# Mutations in an antibody Fv directed at a Dokdonella Hpt domain

The starting design is an antibody Fv that sits against a largely helical surface of an Hpt domain-containing protein from Dokdonella sp., using loops from both variable domains.

Target sequence: MIDADSRLEALHARYRSSLPGKRASLELAWHALRTDPNGPEKFEALRRLIHRLAGSAPTYGLIEVGRAAVRANAVLDKSRSAFDGNTQAARAASLVQVGVQIERLLQVLDQETPGGS

Starting design: VH: QVQLVQSGAEVKKPGSSVKVSCKASGGSSRSSKIGWVRQAPGQGLEWVGSVNPLQDIANYARKFQGRVTITADKSSNIAYMELTSLRFEDTAVYYCARNPVYESEEDFHIIPSGLDVWGQGTTVTVSS VL: QSALTQPPSASGSPGQSVTISCTGTYNDIKNSDYVSWYQQHAGKVPKLMIFEVNKRSSGVPDRFSGSKSGNTASLTVSGLQAEDEADYYCSSLNLSTHTYVFGGGTKLTVL

Predicted structure:
């Protein structure tokens, strides 16, 4: 009883302690896409990070992280064609839309991280 | 080794309720979600829902929203599924199953896996 | 009906390979890496074979493999053996609703 409850609480604590690293990885992937939006690899790197948050965070009661990740994933997927060799104008518009959702996700991650950024 | 043992078969009238229990034994079952899946005679598997035992947050398939309540008793290590307003089409075998979590090799990220341990099933028959 | 579409049946001779498809929506399959496959022999409880698209559960032989492309996940059983005759179900975690959905099942017959 006590050992099982302690283990689950330890898993929750470990997940929350991983959020600063996840935030940093997300920020780096977003920066990489913004500065060199060529080809699909940087797009997919960012997508995968967001997808992992969408799938994992609700399991640990981080509902708002999960919701923000789902919204970011939806906007990112709608923008996919803009990053497959499209015009600079199409990419710029998509980067603004994606950026709004990435910043919201980063903000929600900050709210769940003890001690700030 | 985790084992899930379910309560016995039930025969119920339409409009009544049934509550099926699922007792987990073994240490790792207490750190896992318990999900519920049903299978009508000759039919496929159908997700009913689950509850996170520490968060007391339930997640139900839309079809069952409003008729199902899934709970867990942390002190006894028993999960329950209660289905109300029973209909003939609710006749099925109801399984509980463990949804363990494990660290992803990437980033020590806890991810949902499949349902790896299943109870023996509880047959619920709805007849007049 | 079922949220995920599987062929109702499939067959192969011993030693052959059989592939079972599982097609869903964008949020069921393409957008979700949490796709699983279950084997159910007649009168038995389901057994997890594959999770996270292509990872084998403990004790599952390597002749069982999973993949996905677009909105379709696939289970391939190579080196088909008599004991592989069973019903097979796919499932996924829909990220939009955060609920699981199952396919309708495929009866695999070994000829």
């Amino acid at each position: 009883m006590i050992d099982a409850d302690s283990r689950l609480e330890a898993l929750h604590a470990r997940y929350r302690s991983s959020l600063p690293g996840k935030r940093a990885s997300l920020e780096l992937a977003w920066h990489a896409l913004r500065t060199d939006p060529n080809g699909p690899e940087k797009f997919e790197a960012l997508r995968r990070l967001i997808h992992r948050l969408a799938g994992s965070a609700p399991t640990y009661g981080l509902i708002e992280v999960g919701r923000a990740a789902v919204r970011a994933n939806a906007v990112l997927d709608k923008s996919r064609s803009a990053f497959d060799g499209n015009t600079q104008a199409a990419r710029a518009a998509s980067l603004v839309q994606v950026g709004v959702q990435i910043e919201r996700l980063l903000q929600v991650l900050d709210q769940e991280t003890p001690g700030g950024s | 080794q985790v084992q899930l043992v379910q309560s016995g078969a039930e025969v119920k009238k339409p409009g009544s309720s049934v509550k099926v229990s699922c007792k987990a034994s073994g240490g790792s079952s207490r750190s896992s979600k318990i999900g519920w899946v049903r299978q009508a005679p000759g039919q496929g598997l159908e997700w009913v829902g689950s509850v996170n035992p520490l968060q007391d947050i339930a997640n139900y398939a839309r079809k069952f929203q409003g008729r199902v309540t899934i709970t867990a008793d942390k002190s006894s290590n028993i999960a329950y599924m209660e289905l109300t307003s029973l209909r003939f089409e609710d006749t099925a075998v109801y399984y509980c199953a463990r949804n363990p979590v494990y660290e992803s090799e990437e980033d020590f990220h806890i991810i949902p896996s499949g349902l790896d341990v299943w109870g023996q099933g509880t047959t619920v028959t709805v007849s007049s | 009906q079922s949220a995920l579409t599987q062929p109702p049946s499939a067959s192969g001779s011993p030693g052959q390979s059989v592939t079972i498809s599982c097609t869903g929506t964008y949020n069921d399959i393409k957008n979700s890496d949490y796709v699983s496959w279950y084997q159910q022999h007649a009168g038995k409880v389901p057994k997890l074979m594959i999770f996270e698209v292509n990872k084998r559960s403990s004790g599952v032989p390597d002749r069982f493999s999973g993949s996905k492309s677009g909105n379709t996940a696939s289970l391939t059983v190579s080196g088909l053996q008599a004991e592989d005759e069973a019903d097979y179900y796919c499932s996924s975690l829909n990220l939009s609703t955060h609920t699981y959905v199952f396919g309708g099942g495929t009866k695999l017959t070994v000829l």

Binder residues carry the prefix H: (heavy chain) or L: (light chain), and numbered residues without a prefix belong to the target. Numbering is sequential along each chain and follows no antibody scheme. All structures and changes in binding described here are predicted, not measured.

In the heavy chain, H:Leu54 of CDR-H2 rests on Leu8, while H:Gln55 hydrogen-bonds to His12 and H:Asn52 to the backbone of Thr59. CDR-H3 forms a salt bridge from H:Glu103 to Arg14 and lies against Tyr15, Lys22, Arg52 and Tyr60. In the light chain, L:Asn31, L:Asp33, L:Tyr34 and L:Leu95 gather around His51, with L:Tyr26 reaching Asp77 and L:His98 covering Pro58.

Each mutant is built from, and compared with, the best design so far, called the template.

## 1. L:Asp33 to Thr

L:Asp33, in CDR-L1, lies against His51 and hydrogen-bonds to it through its own backbone. When it becomes threonine, predicted engagement of the target wanes, and the template is retained.

The mutant cannot be placed reliably, so its contacts are unknown. Threonine is polar but uncharged, and with Arg47 and Arg48 nearby, the loss of negative charge is a plausible cause.

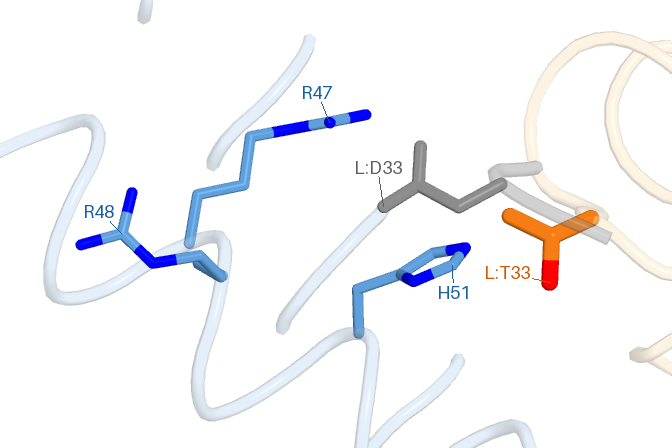
L:Asp33 to Thr beside Arg47, Arg48 and His51, with the old side chain in gray, the new one in orange and target residues in blue. Each close-up shows one of several predicted models, with close polar atoms joined by dashes; the description keeps to bonds found in a majority of the models.

## 2. L:Asp33 to Lys

The same aspartate beside His51 becomes lysine, reversing its charge. Owing to this mutation, the modelled complex weakens greatly, and the aspartate stays.

No dependable binding geometry emerges. A long, positive side chain would probably be repelled by the neighboring target arginines, which could explain a larger penalty than that of threonine.

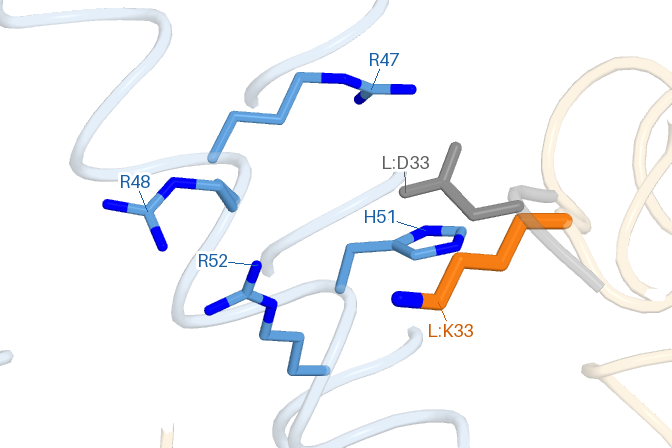
L:Asp33 to Lys, shown with Arg47, Arg48, His51 and Arg52.

## 3. L:Asp33 to Gly

Glycine removes the side chain that L:Asp33 rests against His51. The predicted effect on binding is unfavorable, and the mutation is dropped.

The arrangement of this complex is uncertain. Glycine could in principle keep the backbone hydrogen bond, so the result suggests that the side chain itself contributes, although added loop flexibility may also matter.

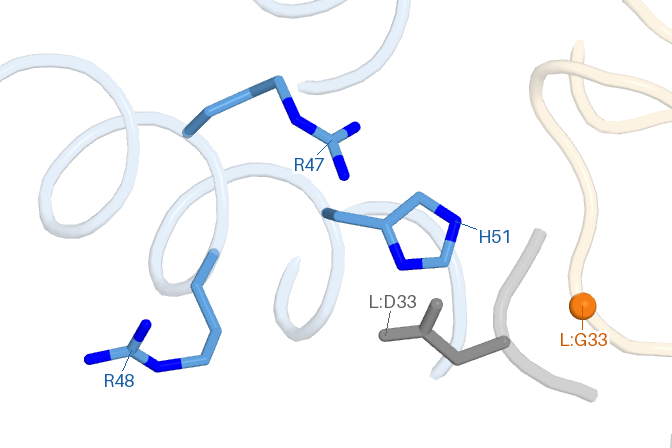
L:Asp33 to Gly, shown with Arg47, Arg48 and His51.

## 4. L:Asp33 to Leu

Leucine replaces the aspartate at His51 with a hydrocarbon of similar branching. Computed engagement of the target declines, leaving the starting design as the template.

Again the model settles on no trustworthy pose. Approximate shape appears insufficient here, which is consistent with a preference for a carboxylate beside this basic patch.

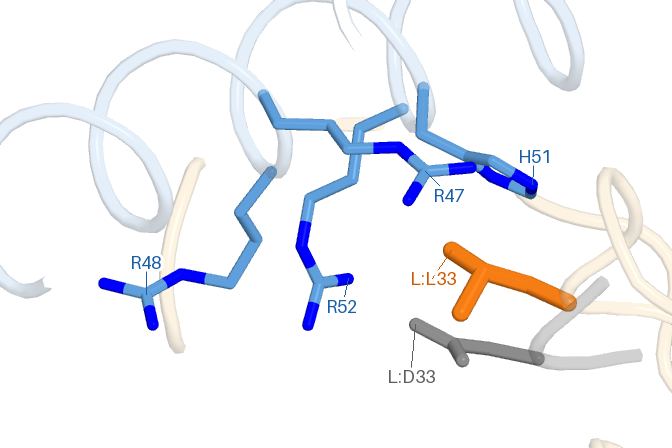
L:Asp33 to Leu, shown with Arg47, Arg48, His51 and Arg52.

## 5. L:Leu95 to Arg

L:Leu95, in CDR-L3, nestles against His51 and Ala54. With arginine in its place, the complex is predicted to weaken sharply, and leucine is kept.

New contacts cannot be assigned with confidence. Arginine probably fits poorly because it brings extra length and a charge that needs solvation to a close contact with the target helix.

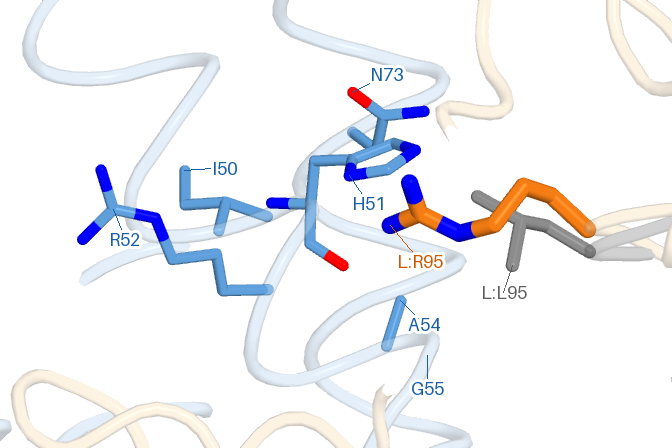
L:Leu95 to Arg, with the mutant laid onto the earlier design's pose near His51, Arg52, Ala54, Gly55 and Asn73.

## 6. H:Gln55 to Leu and H:Phe108 to Tyr

H:Gln55 hydrogen-bonds to His12, and H:Phe108, in CDR-H3, leans on Arg14. Changing them to leucine and tyrosine, respectively, has a favorable predicted effect on binding, and this mutant becomes the template.

H:Leu55 gives up the hydrogen bond and packs against His12 and Tyr60. H:Tyr108 keeps the Arg14 contact, adds Ser18 and makes a hydrogen bond from its backbone to Lys22. Nonpolar packing on the target's rings and a broader CDR-H3 contact may each help, but neither mutation is tested alone.

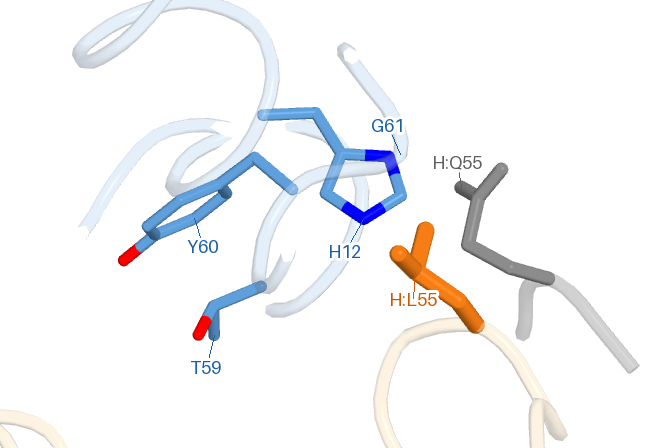
H:Gln55 to Leu, shown with His12, Thr59, Tyr60 and Gly61.

## 7. H:His109 to Tyr and H:Ile110 to Leu

In the template, these adjacent CDR-H3 residues touch Arg52 and Tyr60, respectively. Predicted engagement by the double mutant persists essentially unchanged, and neither mutation is carried forward.

H:Tyr109 and H:Leu110 keep the same partners, while L:Asn31 gains a hydrogen bond from its backbone to Asn73. Exchanging ring for ring and one aliphatic isomer for another seems to preserve the packing, though opposing effects could also cancel.

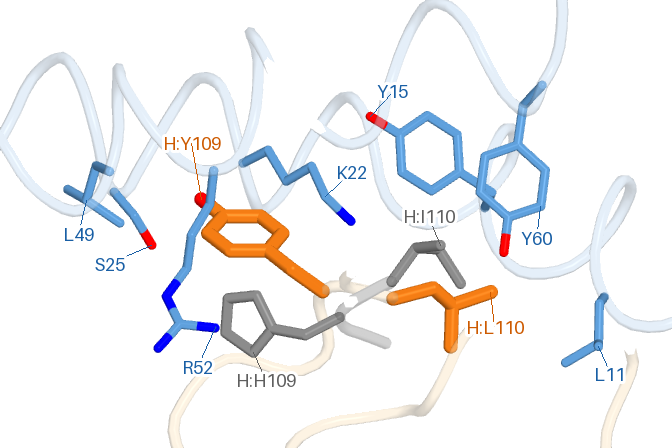
H:His109 to Tyr and H:Ile110 to Leu, with target residues including Tyr15, Lys22, Arg52 and Tyr60.

## 8. L:Ser32 to His

L:Ser32, in CDR-L1, only grazes His51. Its replacement by histidine weakens the modelled complex severely, so serine remains.

The prediction offers no reliable placement. One possibility is that an imidazole ring crowds the loop and displaces the neighbors that hold His51. A residue with little direct contact may still need to be small.

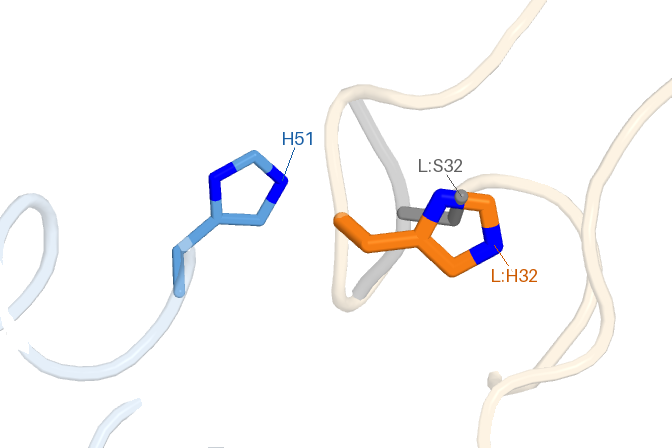
L:Ser32 to His, shown with His51.

## 9. H:Leu54 to Tyr

H:Leu54, which makes a hydrophobic contact with Leu8, becomes tyrosine. The expected effect on binding is about neutral, and the template is unchanged.

H:Tyr54 retains Leu8 and extends to Glu9 and His12. The wider contact brings no evident benefit, perhaps because covering these polar residues costs about as much in desolvation as it returns in packing.

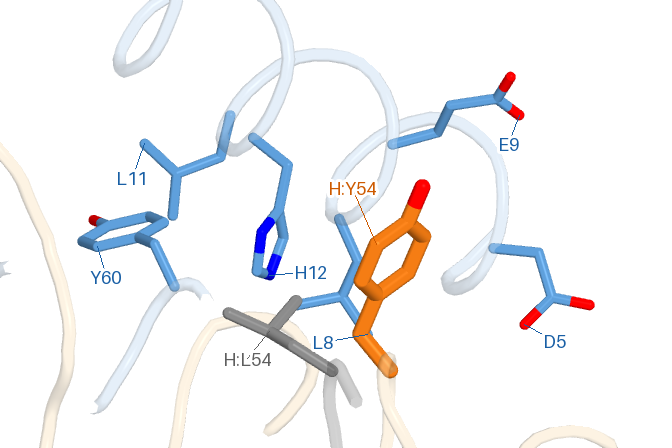
H:Leu54 to Tyr, with target residues including Leu8, Glu9 and His12.

## 10. H:Glu103 to Pro

Proline replaces the CDR-H3 glutamate that forms a salt bridge with Arg14. Engagement of the target falls steeply in the prediction, and the mutation is discarded.

The resulting pose is too uncertain to interpret. Proline both removes the charge and restricts the backbone, so the loss may reflect the missing salt bridge, a distorted loop, or both.

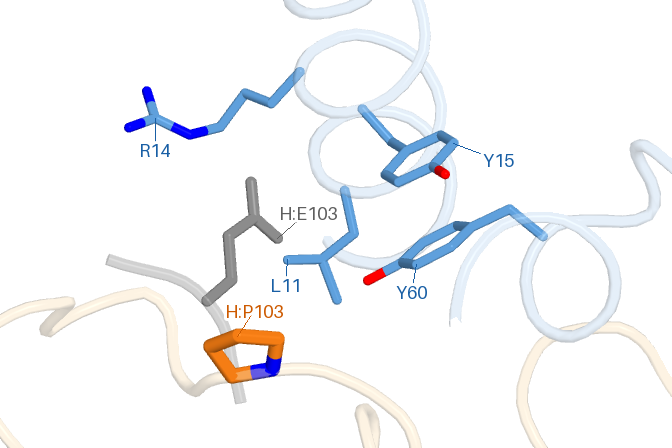
H:Glu103 to Pro, with the mutant laid onto the earlier design's pose near Leu11, Arg14, Tyr15 and Tyr60.

## 11. L:Asp33 to Trp

In the current template, L:Asp33 forms a salt bridge with Arg47 in addition to its contacts with His51. Owing to the change to tryptophan, the complex is expected to weaken greatly, and aspartate is retained.

No credible geometry is obtained. Like every other replacement here, tryptophan lacks the negative charge, and its bulk probably adds a steric penalty.

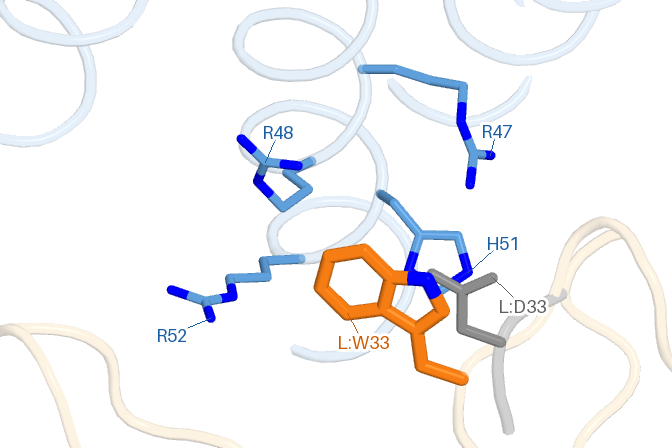
L:Asp33 to Trp, shown with Arg47, Arg48, His51 and Arg52.

## 12. L:Asn31 to Ser

L:Asn31, in CDR-L1, hydrogen-bonds to His51 through its backbone. Shortening it to serine is computed to favor binding, and the mutant becomes the template.

The backbone of L:Ser31 bonds to Asn73 instead. Elsewhere, L:His98 gains a hydrogen bond to the backbone of Ala54 and packing against Gly55, and H:Lys74 meets Asp5. The benefit may come from a small resettling of the Fv more than from the serine hydroxyl.

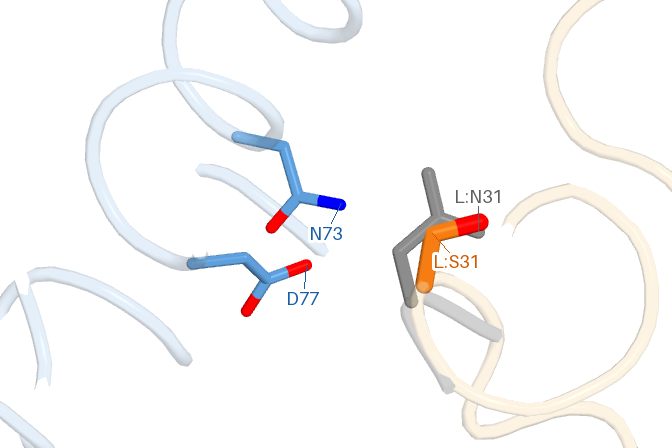
L:Asn31 to Ser, shown with Asn73 and Asp77.

## 13. L:Ser31 to Leu

The new serine, whose backbone bonds to Asn73, now becomes leucine. Predicted engagement of the target intensifies markedly, and this mutant takes over as the template.

L:Leu31 preserves the backbone bond and lays its side chain against Ala74 and Asp77. L:Lys30 gains a salt bridge with Asp77, although it also approaches the like-charged Arg80. Contacts from H:Ser31 to Leu8 and from H:Lys74 to Asp5 are lost. Leucine probably covers helix surface that serine cannot reach and that suits polar asparagine less well, and this, with the salt bridge, appears to outweigh the losses.

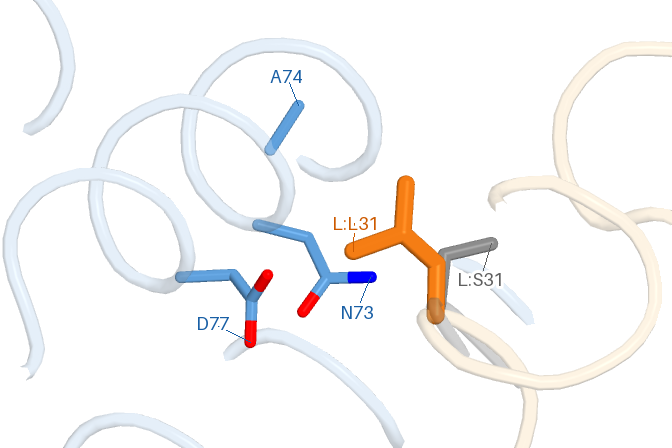
L:Ser31 to Leu, shown with Asn73, Ala74 and Asp77.

## 14. L:Leu95 to Pro

L:Leu95, which sits against Ala54 in this template, becomes proline. As a result, the modelled complex weakens substantially, and the mutation is not adopted.

L:Pro95 touches His51 in place of Ala54. L:Leu31 loses Ala74, and H:Asn52 loses its bond to the Thr59 backbone. H:Ile110 gains packing on Tyr60 and L:Lys30 moves away from Arg80, evidently without compensating. Together with the arginine result, this suggests that the fit of leucine here helps seat both chains.

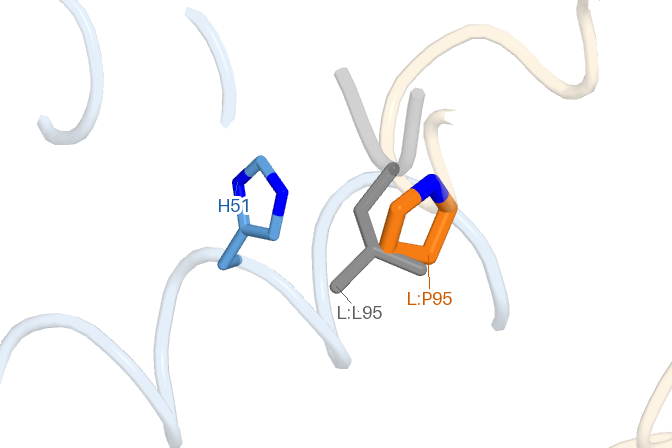
L:Leu95 to Pro beside His51, with the old binder laid onto the new pose.

## Final design and what the target favors

The best design is mutant 13, which differs from the start by H:Gln55 to Leu, H:Phe108 to Tyr and L:Asn31 to Leu. Its predicted binding is far better than that of the starting design, and its interface is modelled with confidence.

Final design: VH: QVQLVQSGAEVKKPGSSVKVSCKASGGSSRSSKIGWVRQAPGQGLEWVGSVNPLLDIANYARKFQGRVTITADKSSNIAYMELTSLRFEDTAVYYCARNPVYESEEDYHIIPSGLDVWGQGTTVTVSS VL: QSALTQPPSASGSPGQSVTISCTGTYNDIKLSDYVSWYQQHAGKVPKLMIFEVNKRSSGVPDRFSGSKSGNTASLTVSGLQAEDEADYYCSSLNLSTHTYVFGGGTKLTVL

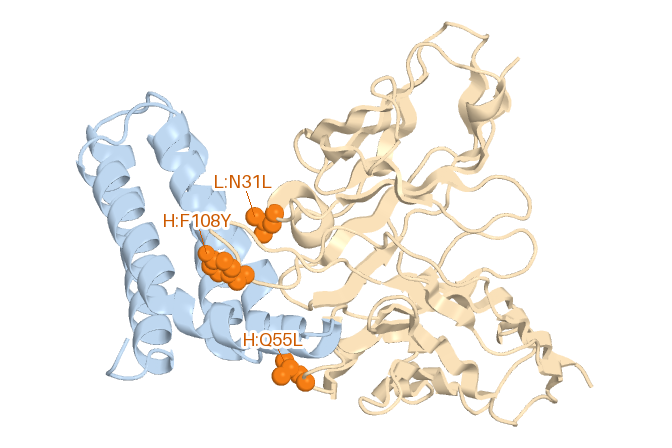
The whole final complex, with the target in pale blue, the binder in pale orange and side chains that differ from the start as orange spheres.

In the light chain, the predictions favor the small acidic L:Asp33 beside Arg47 and His51, together with aliphatic packing by L:Leu31 on Ala74 and Asp77 and by L:Leu95 on Ala54. The rings of L:Tyr34 and L:His98 cover the surface around Gly55, while L:Tyr26 and L:Lys30 engage Asp77, although these positions are not varied.

In the heavy chain, the favored design places nonpolar H:Leu54 on Leu8, H:Leu55 on Tyr60 and Gly61, and H:Ile110 on Thr59, whose backbone bonds to H:Asn52. The benefit of H:Leu55 is seen only together with H:Tyr108. Acidic H:Glu103 pairs with a target arginine, Arg14 initially and Arg7 in the final model. Tyrosine at H:54, or H:Tyr109 combined with H:Leu110, is tolerated without predicted gain.

The predictions disfavor removing the carboxylate at L:33, especially for lysine or tryptophan, enlarging L:Ser32 to histidine, placing arginine or proline at L:95, and placing proline at H:103. Overall, they favor acidic side chains facing the target's arginines and leucines fitted against its helices.